Target, a DUF2442 domain-containing protein from unclassified Spirochaetota: MLKIKDIKWVNGYKIKVLFDGNNEKICDLSDFLEKGDFVELKDISLFKQFRNTGLSIEWPNELDLSSDTLFYIGN

Starting nanobody (VHH): EVQLQASGGGLVQPGGSLRLSCAASGISIDVHRMSWYRQAPGKQREVVATITPRNRPYYQDSVEGRFTISRDMAKNTVYLQMNSLKPEDTAVYFCNAKDRTAGRISYWGQGTQVTVSS

This is the structural model for those sequences.
């Protein structure tokens, strides 16, 4: 239902997410990087290797965050 | 013994192309996350392309559309096709293999130099 049209890297661990319906949010993912498999994404070059699946953001280490999560944490 | 042999580097003019090869022995590339990293002088090593065991490619945004990572399972070899090369792509390129699980075991190849200059 909540579709992601585009994801752009902003700076640091922040991404700009354009949702369907022209809603755009800035998501700061730095708090996620302190736990579990997200720690690997502190390597900024790996963090920037994300992919938009249409309903989530995915990274090469098989982590993802759902569109609903991104909408909730976004500003 | 695990070995990753990277080759195919060289000197090329801006706009040119190169194909890097990473021949693996001692592991099967189909069960490892395979990546190309690069390191320019004075800079930190960075990942530029990754292909997962499920054959999903990922790219750094600065190379997406210009670089293509692929695998030849019969040759146990990973490739990086680099098109539309720019001076900013100048670096030593390294092949890396990681266990499927969160990068627990990592193997590195020796680098191959790519130089983009007129």
């Amino acid at each position: 239902m909540l579709k992601i049209k585009d994801i752009k890297w902003v700076n640091g661990y922040k991404i700009k997410v354009l949702f369907d319906g022209n809603n755009e949010k800035i998501c700061d993912l730095s708090d996620f990087l302190e736990k579990g498999d997200f720690v690997e994404l502190k390597d900024i070059s790996l963090f920037k290797q994300f992919r938009n699946t249409g309903l989530s953001i995915e990274w090469p280490n098989e982590l993802d965050l759902s569109s609903d999560t991104l909408f909730y944490i976004g500003n | 013994e695990v070995q990753l042999q990277a080759s195919g580097g060289g000197l090329v003019q801006p706009g040119g192309s190169l194909r890097l090869s990473c021949a693996a022995s001692g592991i099967s590339i189909d069960v490892h996350r395979m990546s190309w990293y690069r390191q320019a002088p004075g800079k930190q090593r960075e990942v530029v392309a990754t292909i997962t065991p499920r054959n999903r490619p990922y790219y750094q945004d600065s190379v997406e559309g210009r670089f293509t990572i692929s695998r030849d399972m019969a040759k146990n070899t990973v490739y990086l096709q680099m098109n539309s090369l720019k001076p900013e792509d100048t670096a030593v390129y390294f092949c890396n293999a990681k266990d499927r699980t969160a990068g627990r075991i990592s193997y590195w190849g020796q680098g191959t130099q790519v130089t983009v200059s007129s």

The target site is largely acidic. It spans helix residues D37, E40, S45 and L46, strand residues E58, W59, E62 and L63, and loop residues including Q49, R51, P60 and N61. Numbering is sequential along each chain rather than by an antibody scheme. All structures and outcomes here are computed, with no binding measurements behind them.

Each step mutates the baseline, meaning the best design so far.

## Step 1: T50V + Y58W

T50V + Y58W yields a looser predicted binder. In CDR2, position 50 trades a hydroxyl for a methyl and position 58 gains a larger ring. Neither the starting nanobody nor this variant docks reliably, so contacts cannot explain the loss.

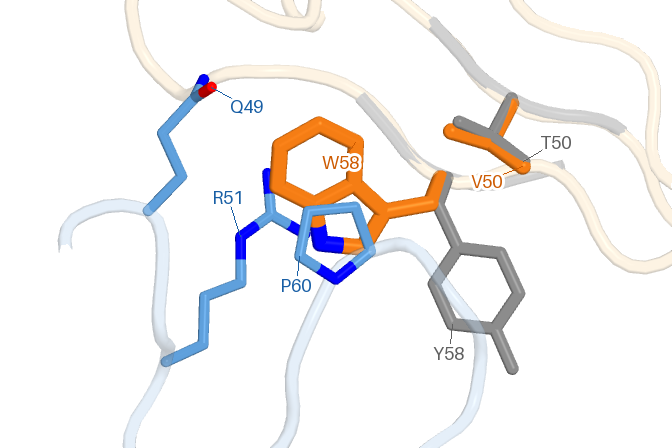
T50V + Y58W near target Q49, R51 and P60, with the old binder overlaid on the new pose (old side chains gray, new orange, target residues blue). Dashes in these pictures mark polar contacts in a single prediction; only those that persist from model to model count as bonds in the text.

## Step 2: T50L + K98L

For T50L + K98L, the predicted call is reduced binding. Leucines replace a small polar residue in CDR2 and a positive charge in CDR3, and the binder's placement stays uncertain.

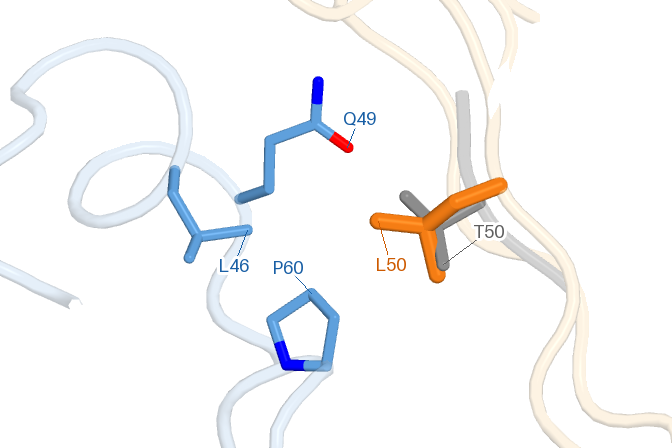
T50L with target L46, Q49 and P60.

## Step 3: T50I + Y59R

T50I + Y59R weakens predicted affinity. CDR2 gains hydrophobic bulk at 50 and swaps an aromatic ring for a charge at 59. Neither mutation can be blamed separately.

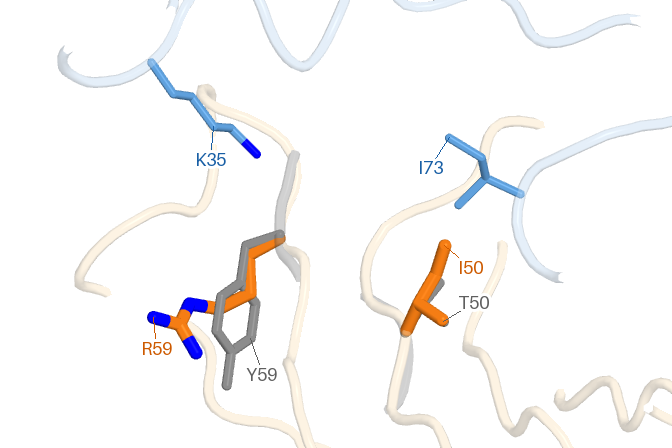
T50I + Y59R near target K35 and I73, with the old binder overlaid on the new pose.

## Step 4: R33I + T50D

Applied to the baseline, R33I + T50D is predicted to disfavor binding. Removing a CDR1 arginine and adding a CDR2 aspartate makes the binder more negative. That may suit an acidic site poorly, though there is no dependable pose to check.

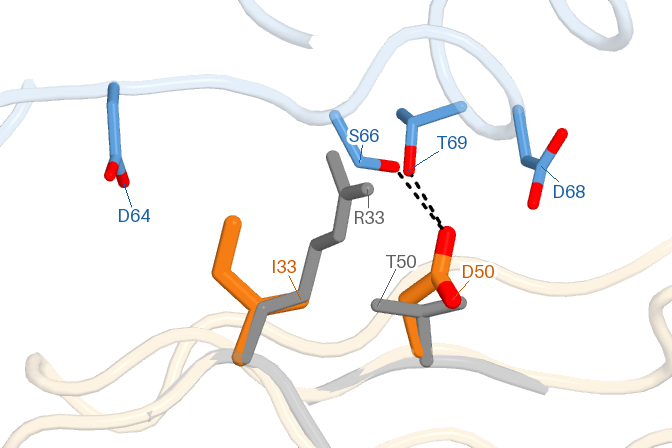
R33I + T50D near target D64, S66, D68 and T69, with the old binder overlaid on the new pose.

## Step 5: K98Q + A102D

K98Q + A102D gives a looser binder in the model. CDR3 loses a positive charge and gains a negative one, so electrostatics is again a possible cause, with the docking still unresolved.

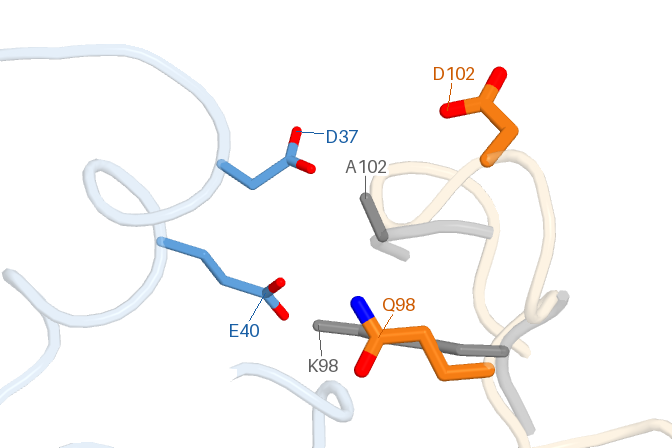
K98Q + A102D with target D37 and E40.

## Step 6: R33K + R56K

The prediction for R33K + R56K is reduced binding. These CDR1 and CDR2 positions keep their charge but lose arginine's broad hydrogen-bonding group. No trustworthy contacts show whether that matters.

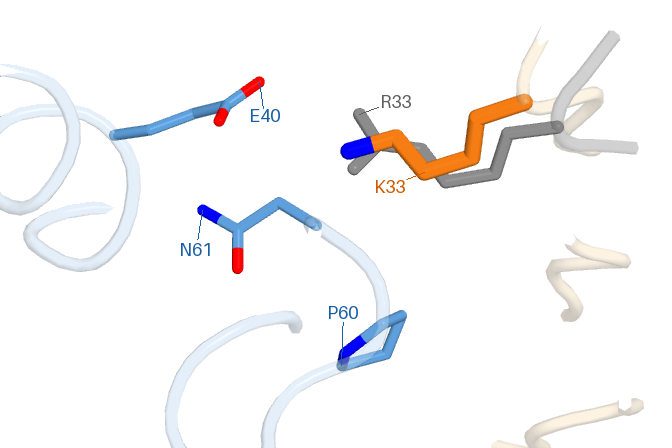
R33K with target E40, P60 and N61.

## Step 7: T50I + T52I + Y58Q

T50I + T52I + Y58Q lowers computed affinity. CDR2 exchanges its threonines for larger hydrophobes and loses a ring, without settling on the target.

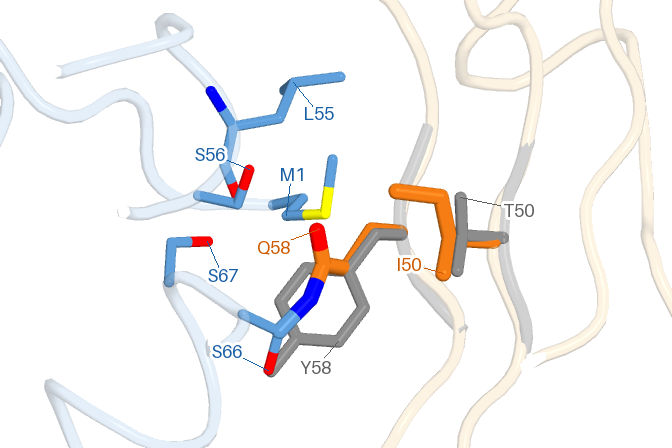
T50I + Y58Q near target M1, L55, S56, S66 and S67, with the old binder overlaid on the new pose.

## Step 8: Y58G + Y59N

Y58G + Y59N is expected to disfavor binding. Stripping adjacent aromatics from CDR2 removes potential packing surface, although the pose is too uncertain to confirm that explanation. The starting nanobody remains the baseline.

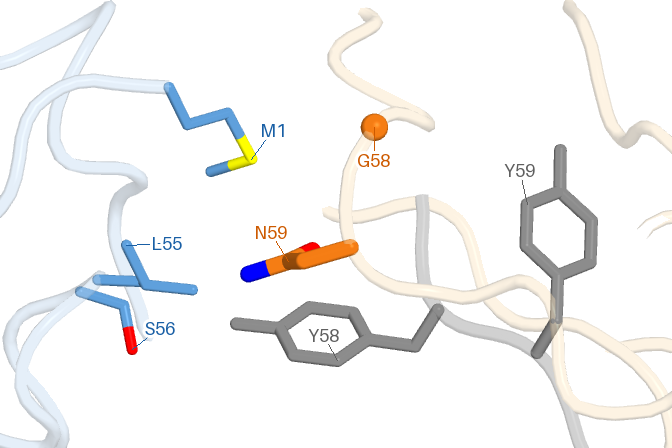
Y58G + Y59N near target M1, L55 and S56, with the old binder overlaid on the new pose.

## Step 9: R33I + P53R + N55G

R33I + P53R + N55G yields a tighter predicted binder and becomes the baseline. The complex now has a credible pose. In CDR1, I33 rests against target N61 and E62. In CDR2, R53 forms a salt bridge and a backbone hydrogen bond with E62, while G55 makes no lasting contact.

Arginine offers both a positive charge and a backbone NH, which proline lacks, so it plausibly suits this glutamate. Still, the mutations share the credit, and R33I was also part of the losing pair in step 4.

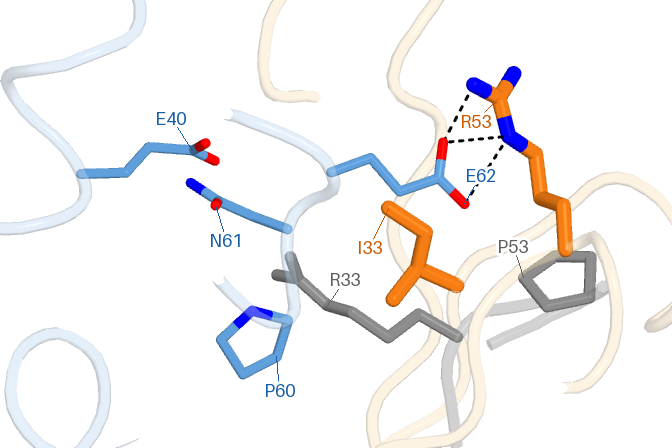
R33I + P53R with target E40, P60, N61 and E62.

## Step 10: Y59R

For Y59R, the predicted call is enhanced binding, and it is kept. Tyrosine and arginine both only graze target Q49 from CDR2, so contacts do not explain the gain. Extra positive charge near an acidic surface may help. The same mutation lost in step 3, but alongside T50I and on a different baseline.

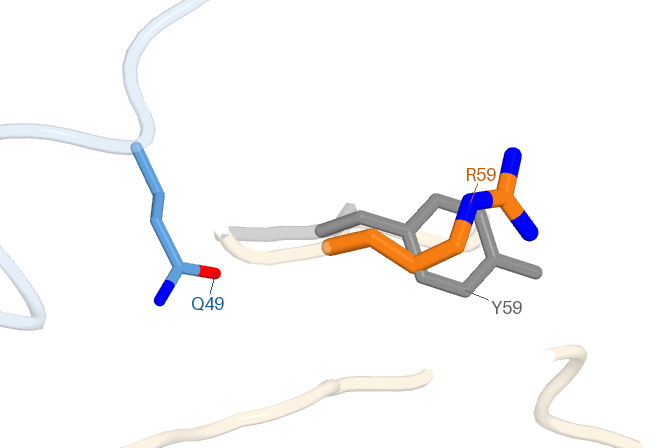
Y59R with target Q49.

## Step 11: K98F + D99R

K98F + D99R improves predicted affinity and carries forward. In CDR3, F98 lies against target E40 as the lysine did, and position 99 has no persistent contact before or after. Elsewhere, binder R104 gains packing and a salt bridge with E40, while R53 loses its packing against E62.

The pair may reposition CDR3 toward the target's acids, but the individual contributions are not separated.

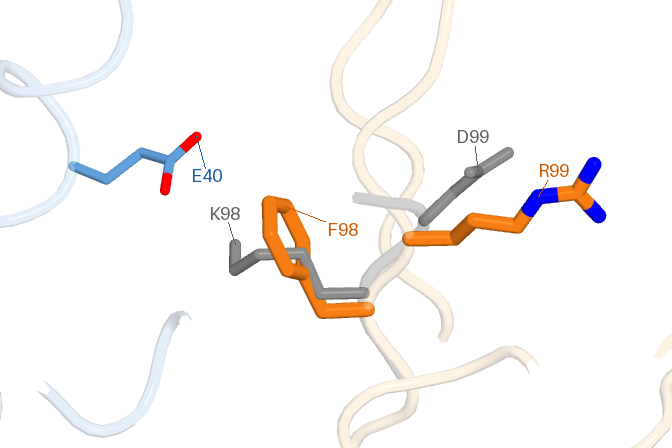
K98F + D99R with target E40.

## Step 12: Y58F + F98L

Applied to the baseline, Y58F + F98L disfavors modelled binding and is dropped. Binder Y58 sits against target R51, W59 and P60 and hydrogen-bonds to E58. Phenylalanine keeps the packing and extends it to E58, but lacks the hydroxyl for that bond.

L98 only brushes target E40 and N61, where F98 packed against E40, and binder R100 loses its packing with D37. Either the missing hydroxyl or the looser CDR3 fit could be responsible.

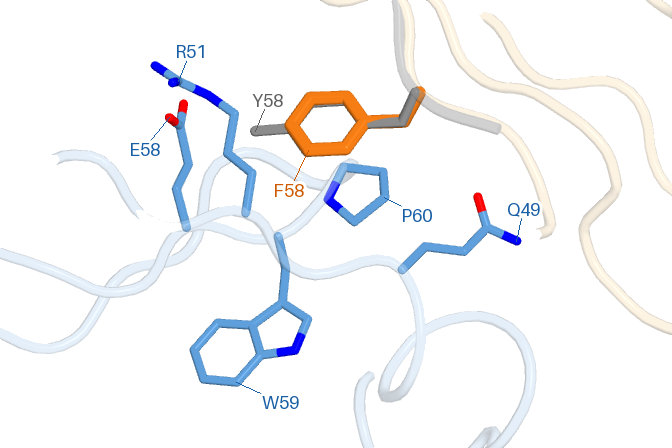
Y58F with target Q49, R51, E58, W59 and P60.

## Step 13: R54A + I105Q

R54A + I105Q gives a tighter binder in the model and becomes the baseline. In CDR2, R54 only skimmed target E62, and alanine has no stable contact. CDR3 position 105 has none in either form. Binder R53 regains its packing against E62, so the benefit may be indirect, perhaps because a smaller neighbor lets it settle.

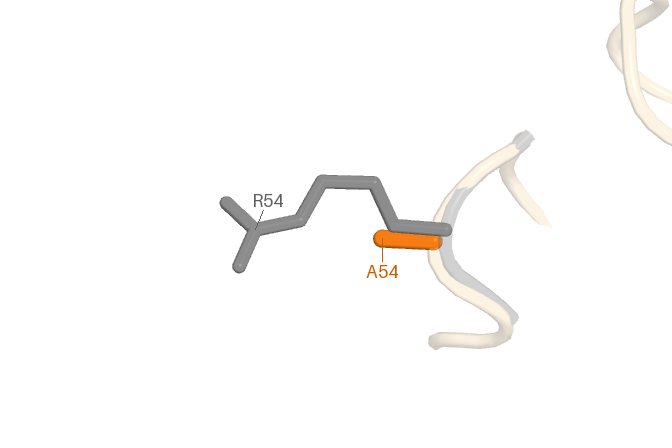
R54A, with no target residue near enough to draw.

## Step 14: R56V + R104L

The prediction for R56V + R104L is sharply reduced binding, so the baseline stands. Binder R104 had formed salt bridges with target D37 and E40, and R56 had packed against target R51 despite their like charges. The variant no longer docks convincingly.

Any relief of repulsion at 56 seems outweighed by lost packing or lost attraction to the acidic surface. Which arginine matters more is unresolved.

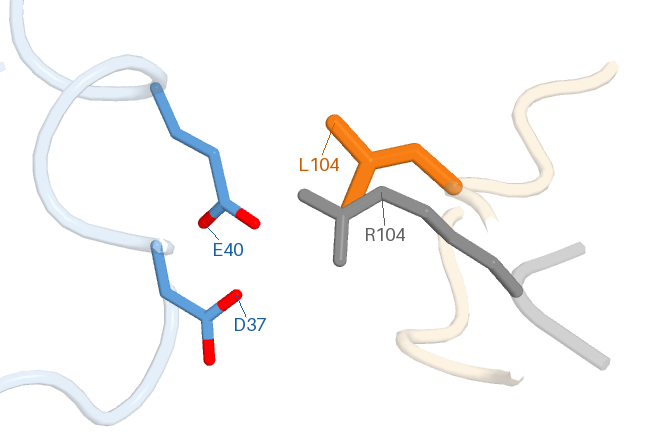
R104L with target D37 and E40.

## Step 15: D30G + A102P

D30G + A102P leaves predicted affinity about as is and is not kept. Neither CDR1 position 30 nor CDR3 position 102 holds a target contact before or after. Removing a negative charge is apparently no guarantee of a gain.

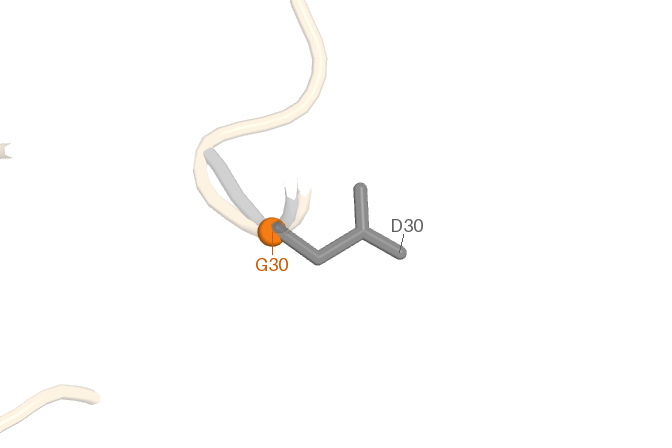
D30G, with no target residue near enough to draw.

## Step 16: V31S + H32Y + T101G

V31S + H32Y + T101G is roughly binding-neutral in the model, and the baseline stays. These CDR1 and CDR3 positions do not engage the target steadily in either version. Yet binder R53 loses its packing with E62, and R104 loses its salt bridges to D37 and E40. That cautions against explaining steps 11, 13 and 14 by those contacts alone.

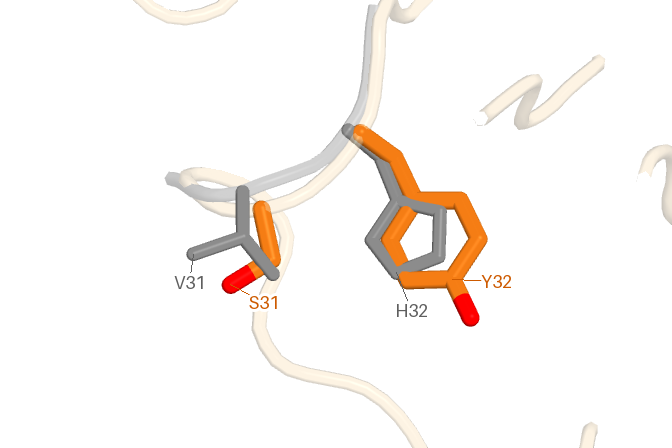
V31S + H32Y, with no target residue near enough to draw.

## The resulting design

The best design comes from step 13 and carries R33I + P53R + R54A + N55G + Y59R + K98F + D99R + I105Q. It is predicted to bind far better than the start, with a confidently modelled interface.

Final sequence: EVQLQASGGGLVQPGGSLRLSCAASGISIDVHIMSWYRQAPGKQREVVATITRAGRPYRQDSVEGRFTISRDMAKNTVYLQMNSLKPEDTAVYFCNAFRRTAGRQSYWGQGTQVTVSS

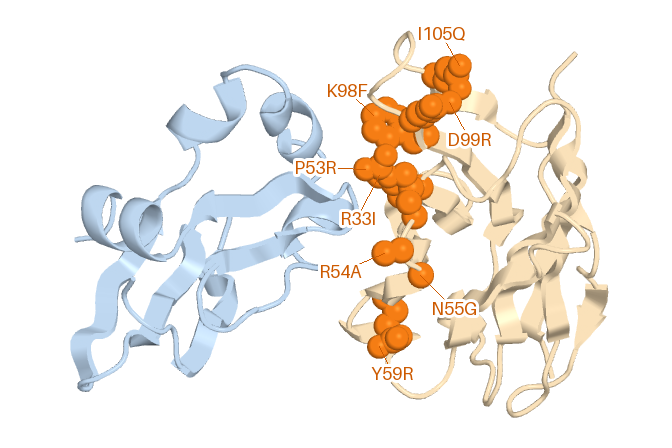
The final complex, with the target pale blue, the binder pale orange and side chains that differ from the start as orange spheres.

## What this target wants

The predictions favor arginines facing the target's acids. Binder R53 pairs with E62, while R100 and R104 pair with D37 and E40. R100 also lies against target L63 and hydrogen-bonds to the backbone of N61.

Around those charges, they favor close packing: hydrophobic I33 against target N61 and E62, aromatic F98 against E40, and Y58 across R51, W59 and P60. The Y58 hydrogen bond to target E58 is absent from the final model, so the ring is its more consistent feature. The binder's small T50 and T52 meet P60 and E62 respectively. Framework V47 packs against target S45 and L46, with backbone hydrogen bonds to S45 and Q49.

The predictions discourage replacing binder T50 or Y58, adding aspartate at 50 or 102, using leucine at 98 and, most strongly, making both R56 and R104 hydrophobic. All of these were tried only in combinations, many without a reliable pose, so the warning against any single mutation is tentative.